User: The target is a bacterial hydrolase, or possibly one domain of it, and the binder is a nanobody.

Target sequence: MIKTLLIDIGGVLLTNGWDRHERAKAIEHFGLEPEEFAMRHEMAFEEHEVGRITLDQYLDRAVFYKPRTFTCPEFKEFMFAQSAELPDMIAFIKELKAKHGLVVAAVSNEGRELQQFRIKKFKMEEYIDSFLISSFLFWRKPGETIFQIALDVTQSNPAETVFIDNLKLSVEVATTLGIHGVHHVDVASTRAKLAELGLSL

Starting nanobody: EVQLVESGGGVVQPGGSLRLSCAASGSFNSINLSAWYRQAPGKQRELVALITSRDRINSADSVKGRFTISRVNAKDTVYLQMNSLRPEDTALYYCYMIVKIGRKLREYWGQGTLVTVSS

Predicted complex (target, then binder):
Amino acid sequence: MIKTLLIDIGGVLLTNGWDRHERAKAIEHFGLEPEEFAMRHEMAFEEHEVGRITLDQYLDRAVFYKPRTFTCPEFKEFMFAQSAELPDMIAFIKELKAKHGLVVAAVSNEGRELQQFRIKKFKMEEYIDSFLISSFLFWRKPGETIFQIALDVTQSNPAETVFIDNLKLSVEVATTLGIHGVHHVDVASTRAKLAELGLSL
Amino acid sequence: EVQLVESGGGVVQPGGSLRLSCAASGSFNSINLSAWYRQAPGKQRELVALITSRDRINSADSVKGRFTISRVNAKDTVYLQMNSLRPEDTALYYCYMIVKIGRKLREYWGQGTLVTVSS
Repeated sequence: MIKTLLIDIGGVLLTNGWDRHERAKAIEHFGLEPEEFAMRHEMAFEEHEVGRITLDQYLDRAVFYKPRTFTCPEFKEFMFAQSAELPDMIAFIKELKAKHGLVVAAVSNEGRELQQFRIKKFKMEEYIDSFLISSFLFWRKPGETIFQIALDVTQSNPAETVFIDNLKLSVEVATTLGIHGVHHVDVASTRAKLAELGLSL
Repeated sequence: EVQLVESGGGVVQPGGSLRLSCAASGSFNSINLSAWYRQAPGKQRELVALITSRDRINSADSVKGRFTISRVNAKDTVYLQMNSLRPEDTALYYCYMIVKIGRKLREYWGQGTLVTVSS
């Protein structure tokens, strides 16, 4: 009997935070150098995503490596404005949690500042019981450690736990630990897969 | 409401030792994760070490071999034994816990205890 739901945030409950699409909008809006920005992003973002450097430090390296006509606060405002809810999935998870009495914990890769903003703005504490975030814990998906911490924090057995993520490799790693992996494509397919595990509405 | 109270901070010479403790009080079912974070002036708060309810321990590379986290469930207390202290360990050390209250998990922070390593 499934008792615990581990769930990704970006691409599942909310839009992605600072992925290729969001960065492309920033490149166009601010006139960034696409190839230079992409390279600098790749060199710095993982350190930010696991909490080793601040957002300001990341942006200093990726964006403000030369003088700009816009400020760091202006860039952050645009960056944070890209986030939006995915309401159909949120509604589904809220109903599922209530019906089956699930413990719901987020397992998410994201920088500290953006994720704190998103959790507060979208009131995610209303339906997520715990936030296991790469930048808070210094470990990220698809590494095994963050999943092991999640099982410990939720006091869960892998066989009673489902993990939902739109990233296939993360789902595969969770599955190797005995967790029931669900590769999220859309609400309808995820609903069907969860029903097969006894989590029907 | 749950409160976390740190103690054990102070001033110590390089190479010395300190033991931090953090006791949880209030109404809760269990402590599911305990951790110590630290924040030096002008720097971001960083994880020092954590211990889970199943005794999984993870520590920052900068403190491995010198700091040991442990817990005593009967006292609802987590400890950080800090040995071979260095000036760069000077920081405000924060206790952090994820606790279970009913079916919900809640996180709490202590107010911090200052550790100063200086000659």

Where is the site?

Expert: It spans the target's helix carrying Gln148, Asp152 and Val153, the loop after it, and a patch around Phe136 and Trp139. Numbering is sequential along each chain, with no antibody scheme. Every structure and binding effect here is computed, not measured.

User: Is predicted binding preserved, improved or reduced by changing the nanobody's arginine 56 to lysine?

Expert: Reduced. This CDR2 residue keeps its hydrogen bond and packing with the target's Gln148 but loses its salt bridge to Asp152. Lysine is still positive, so arginine's reach and broader charged group probably matter.

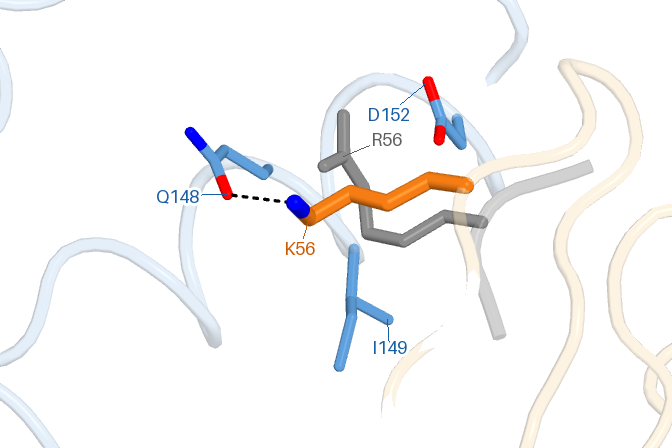
Arginine 56 (gray, old) to lysine (orange, new), with target Gln148, Ile149 and Asp152 in blue. Dashes in these pictures mark polar contacts in a single prediction; the text goes by what most predictions agree on, which may be fewer bonds.

User: Is leucine 105 to phenylalanine predicted to bind worse than the current lead, still the starting design?

Expert: No, better, and it becomes the lead. This CDR3 residue keeps its packing on target Ser130, Val153 and Thr154, and adds packing and a backbone-to-backbone hydrogen bond with Asp129. The larger ring may fill the space more fully.

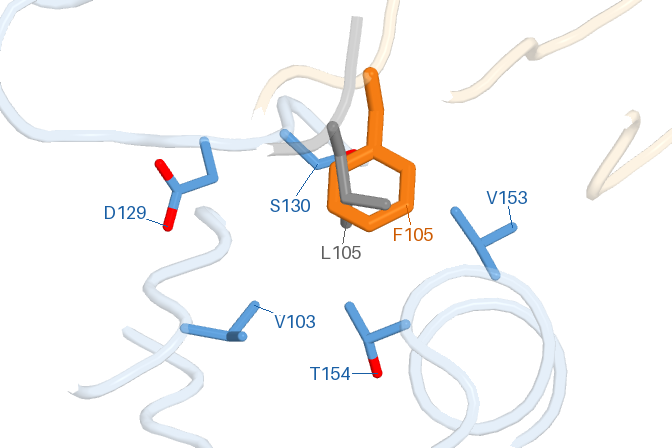
Leucine 105 to phenylalanine, with target Asp129, Ser130, Val153 and Thr154.

User: Verdict on arginine 103 to tyrosine with phenylalanine 105 to tyrosine?

Expert: Strongly detrimental in the prediction, with no reliable placement of the nanobody. In the lead, CDR3's Arg103 sits near the target's similarly charged Lys97. Removing that repulsion sounds helpful, but either losing arginine or adding a hydroxyl at 105 could outweigh it.

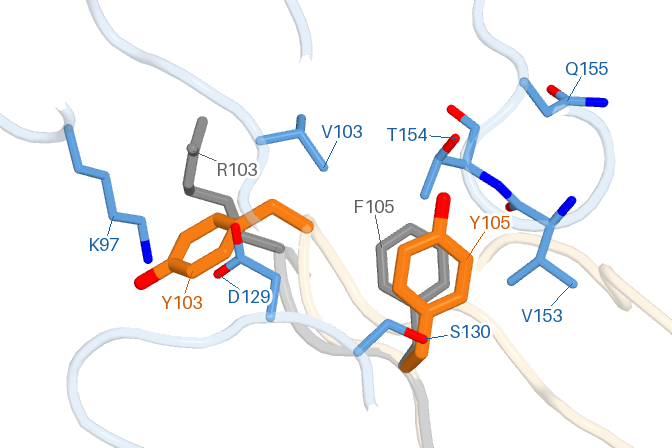
Arginine 103 and phenylalanine 105 to tyrosine, overlaid on the earlier pose beside target Lys97, Asp129 and Val153.

User: How does predicted binding respond to asparagine 32 to tryptophan with arginine 103 to tyrosine?

Expert: It falls sharply, again without a trustworthy pose. CDR1's Asn32 packs on target Val153 and hydrogen-bonds to its backbone, where tryptophan may be too bulky. Tyr103, shared with the previous step, is also a suspect.

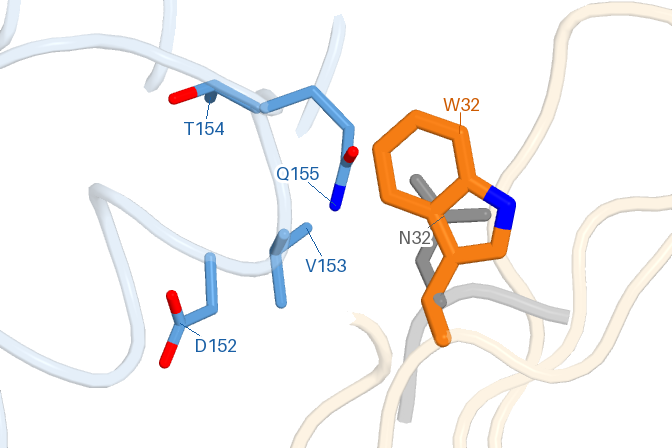
Asparagine 32 to tryptophan, with target Asp152, Val153 and Gln155.

User: Is leucine 50 to glutamate with isoleucine 98 to valine predicted to be worse than the current lead?

Expert: Yes, much worse, and the pose is uncertain. CDR2's Leu50 grazes target Trp139 and Ile149, while CDR3's Ile98 rests on Val153. A charge in greasy surroundings or a shortened side chain could be responsible.

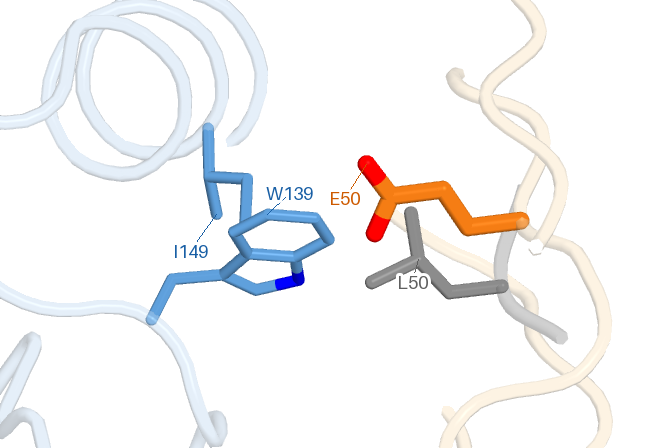
Leucine 50 to glutamate, with target Trp139 and Ile149.

User: Verdict on arginine 56 to isoleucine?

Expert: Predicted to be very detrimental. Isoleucine touches target Asp152 but gives up the salt bridge and the packing on Gln148. The nanobody's Arg54 also loses its hydrogen bond to the target's Leu151 backbone. As with lysine, the missing salt bridge is a likely cause.

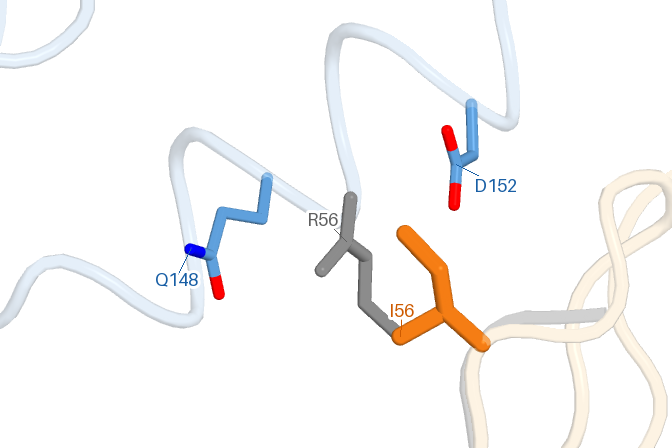
Arginine 56 to isoleucine, with target Gln148 and Asp152.

User: Does serine 53 to threonine with arginine 106 to lysine preserve, improve or reduce predicted binding?

Expert: It improves it, and both substitutions enter the lead. The contacts do not explain why. CDR2's Ser53 hydrogen-bonds to target Gln155 and the Asp152 backbone, whereas threonine only brushes them. Position 106, in CDR3, has no lasting contact either way.

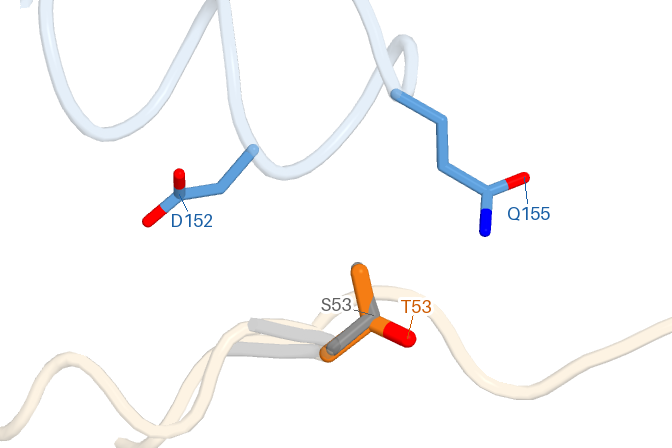
Serine 53 to threonine, with target Asp152 and Gln155.

User: Is threonine 53 to serine with phenylalanine 105 to isoleucine computed to be worse?

Expert: Yes. Serine regains its bond to the target's Asp152 backbone, but Ile105 keeps only the packing on Thr154 and loses the Asp129 backbone bond. Other contacts shift too. Losing the ring plausibly hurts, though the substitutions are not separated.

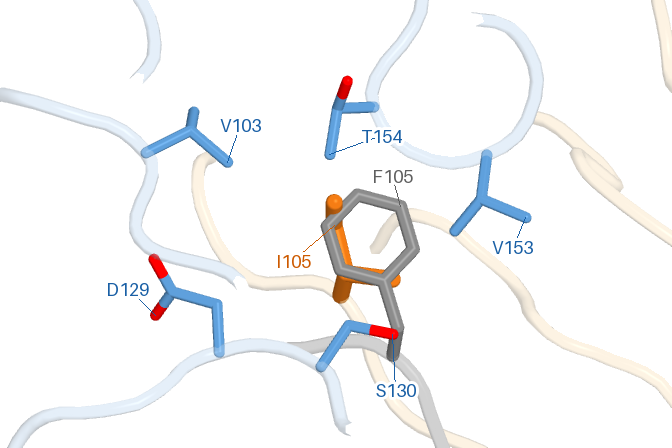
Phenylalanine 105 to isoleucine, with target Asp129, Ser130, Val153 and Thr154.

User: Verdict on threonine 52 to tyrosine with arginine 54 to tyrosine?

Expert: Heavily detrimental by prediction, with no dependable pose. Both original CDR2 residues hold target Asp152, Thr52 by a hydrogen bond and Arg54 by a salt bridge. Arg54 also bonds to the Leu151 and Ser156 backbones. Bulky neutral rings probably cannot reproduce this network.

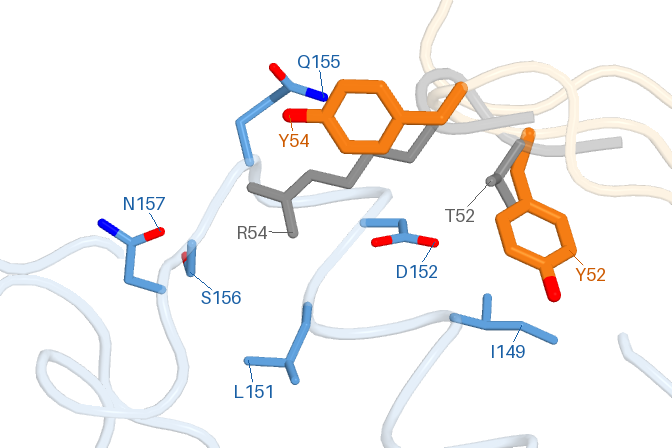
Threonine 52 and arginine 54 to tyrosine, with target Leu151, Asp152 and Ser156.

User: What happens to predicted binding with arginine 54 to glycine alone?

Expert: It is greatly reduced. The salt bridge, backbone bonds and packing on target Gln155 disappear, leaving a faint touch on Asp152. The nanobody's Arg56 gains a hydrogen bond to target Gln148, apparently too little to compensate.

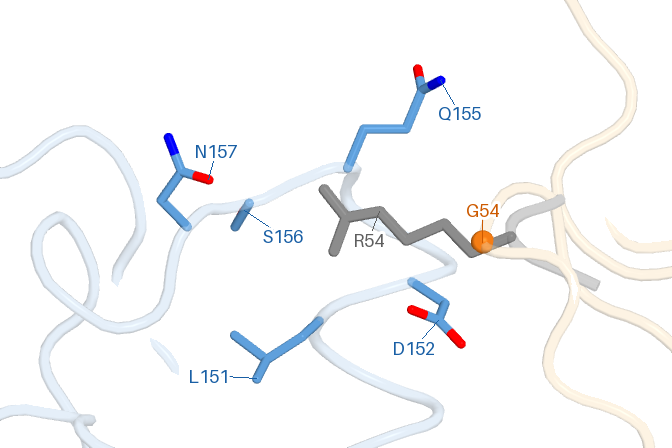
Arginine 54 to glycine, with target Leu151, Asp152, Gln155 and Ser156.

User: Is asparagine 32 to glycine expected to bind worse than the current lead?

Expert: Yes. Glycine loses the bond to the target's Val153 backbone and most of the packing there, although the nanobody's Ser30 picks up a hydrogen bond to target Gln155. Asparagine's amide seems useful here.

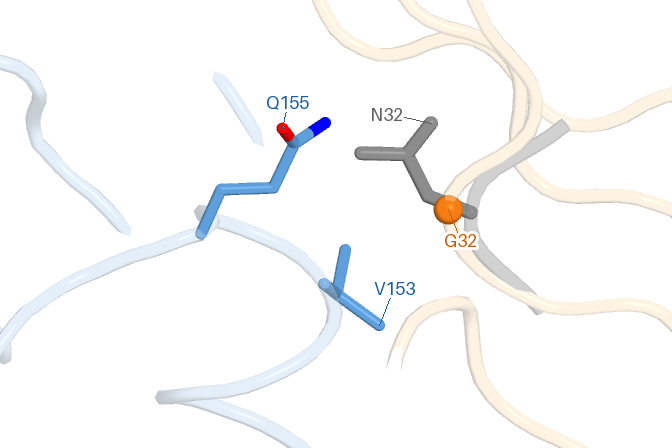
Asparagine 32 to glycine, with target Val153 and Gln155.

User: Verdict on arginine 54 to aspartate with phenylalanine 105 to glutamine?

Expert: Severely detrimental in the prediction, and no convincing pose emerges. Aspartate would bring negative charge toward target Asp152, and glutamine removes the ring lying against Val153 and Thr154. Either could account for it.

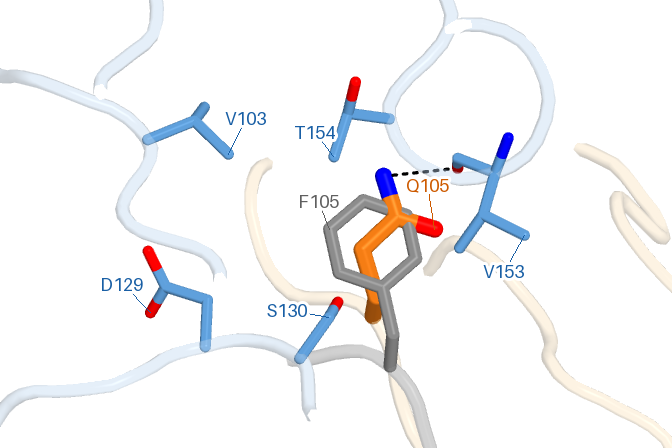
Phenylalanine 105 to glutamine, with target Asp129, Ser130, Val153 and Thr154.

User: Is predicted binding preserved, improved or reduced after leucine 50 to tyrosine with arginine 54 to phenylalanine?

Expert: Much reduced. Tyr50 adds packing on target Trp139 to that on Ile149. Phe54 still lies against Asp152 and Gln155 but forms neither salt bridge nor hydrogen bonds, which suggests that bulk cannot replace arginine's polar contacts.

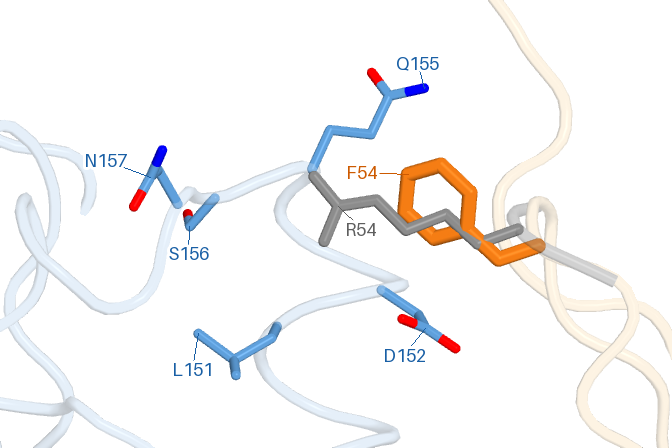
Arginine 54 to phenylalanine, with target Leu151, Asp152, Gln155 and Ser156.

User: Is threonine 53 to glutamate predicted to be worse?

Expert: Yes, far worse. Threonine's light contacts with target Asp152 and Gln155 give way to packing on Gln155. That alone does not explain the drop, though an acid may be unwelcome near Asp152.

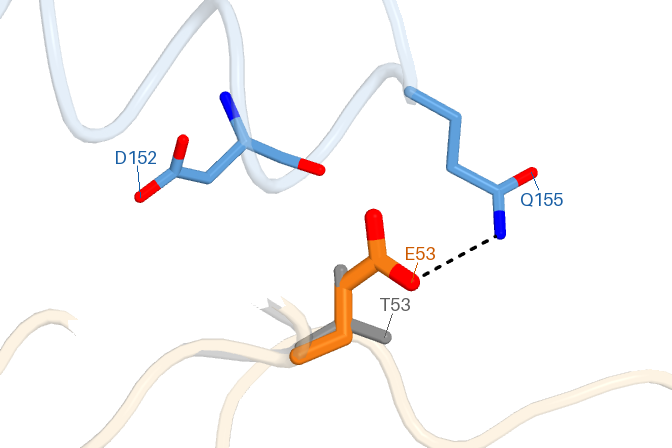
Threonine 53 to glutamate, with target Asp152 and Gln155.

User: Verdict on isoleucine 98 to phenylalanine with glutamate 107 to aspartate?

Expert: Computed to be highly detrimental. Phe98 packs on target Leu132 instead of Val153, and the nanobody's Phe105 loses contact with Thr154. Asp107, also in CDR3, grazes target Phe136 as glutamate does, and now Arg112 too. The new ring may displace the loop.

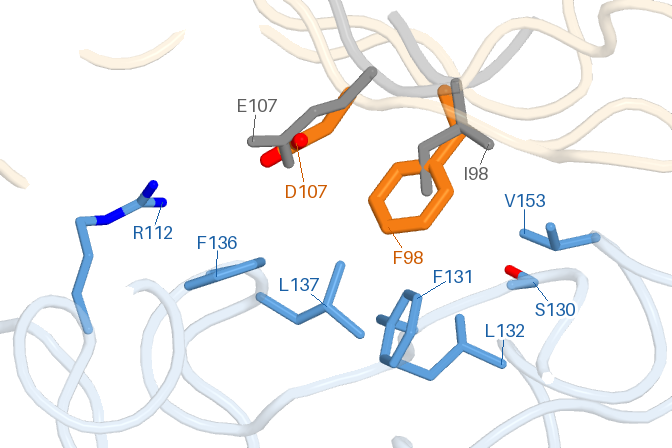
Isoleucine 98 to phenylalanine and glutamate 107 to aspartate, with target Arg112, Leu132, Phe136 and Val153.

User: How does predicted binding fare with threonine 52 to valine and isoleucine 98 to leucine?

Expert: It drops steeply, leaving the pose unresolved. Valine lacks the hydroxyl that bonds to target Asp152, and leucine branches differently against Val153. Both substitutions look mild, and either may be at fault.

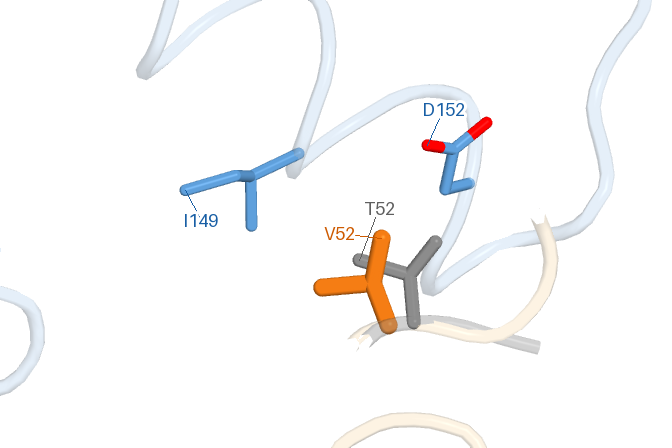
Threonine 52 to valine, with target Ile149 and Asp152.

User: Is threonine 52 to glutamate modelled as worse than the current lead?

Expert: Yes, by a wide margin. A hydrogen bond to target Asp152 becomes a close meeting of negative charges, and the nanobody's Arg56 loses its salt bridge. New hydrogen bonds from its Thr53 do not appear to offset this.

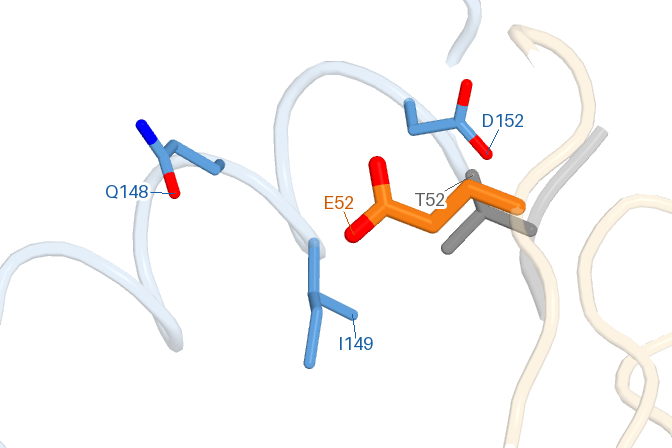
Threonine 52 to glutamate, with target Gln148, Ile149 and Asp152.

User: Verdict on phenylalanine 28 to isoleucine with glutamate 107 to leucine?

Expert: Strongly beneficial in the prediction, and both join the lead. Leu107 packs on target Phe136, which glutamate only skims. The nanobody's framework Arg45 gains packing and a backbone bond with target Arg52, despite nearing the positive Arg112. A greasy partner plausibly suits Phe136, but position 28 in CDR1 may contribute even without steady contact.

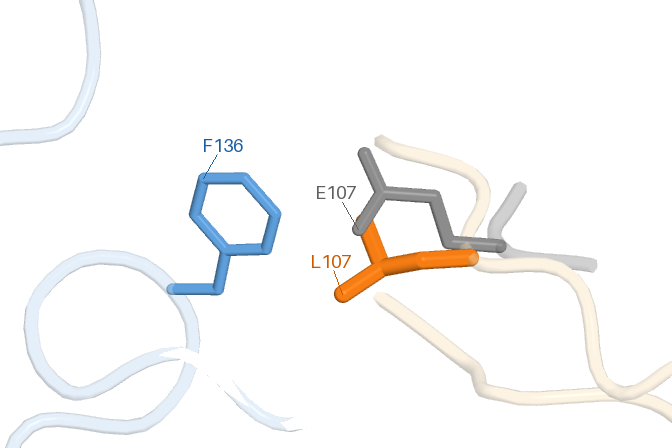
Glutamate 107 to leucine, with target Phe136.

User: Which design is best overall?

Expert: This last one, carrying Ile28, Thr53, Phe105, Lys106 and Leu107. It is predicted to bind far better than the start, with a confidently modelled interface.

Final nanobody: EVQLVESGGGVVQPGGSLRLSCAASGSINSINLSAWYRQAPGKQRELVALITTRDRINSADSVKGRFTISRVNAKDTVYLQMNSLRPEDTALYYCYMIVKIGRKFKLYWGQGTLVTVSS

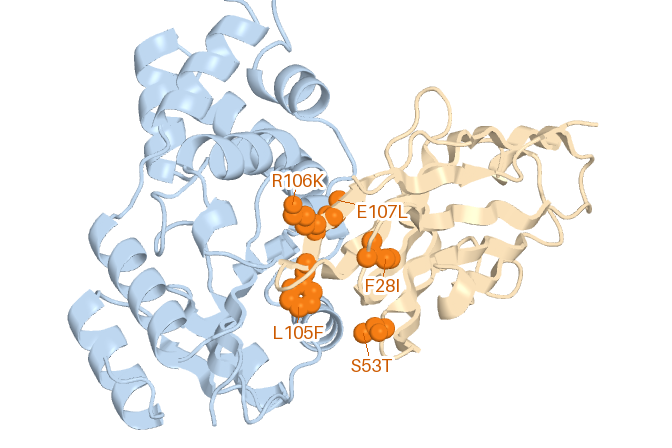
The final complex, with the target pale blue, the nanobody pale orange and side chains that differ from the start as orange spheres.

User: What does this target want from a binder?

Expert: The predictions favor surrounding the target's Asp152 with the nanobody's Thr52 hydroxyl and arginines at 54 and 56, with Arg54 also bonding to the nearby target backbone. Around target Val153 they favor an amide at 32, isoleucine at 98 and phenylalanine at 105, though 98 is only changed in pairs. Leucine at 107 appears to suit target Phe136, while framework residues cover Phe138 and Trp139.

They disfavor acids near Asp152, replacing either CDR2 arginine, even with lysine at 56, and stripping the side chain from 32. Nanobody Arg103 is probably worth keeping too, since in the final model it forms a salt bridge with target Asp129 despite lying near Lys97.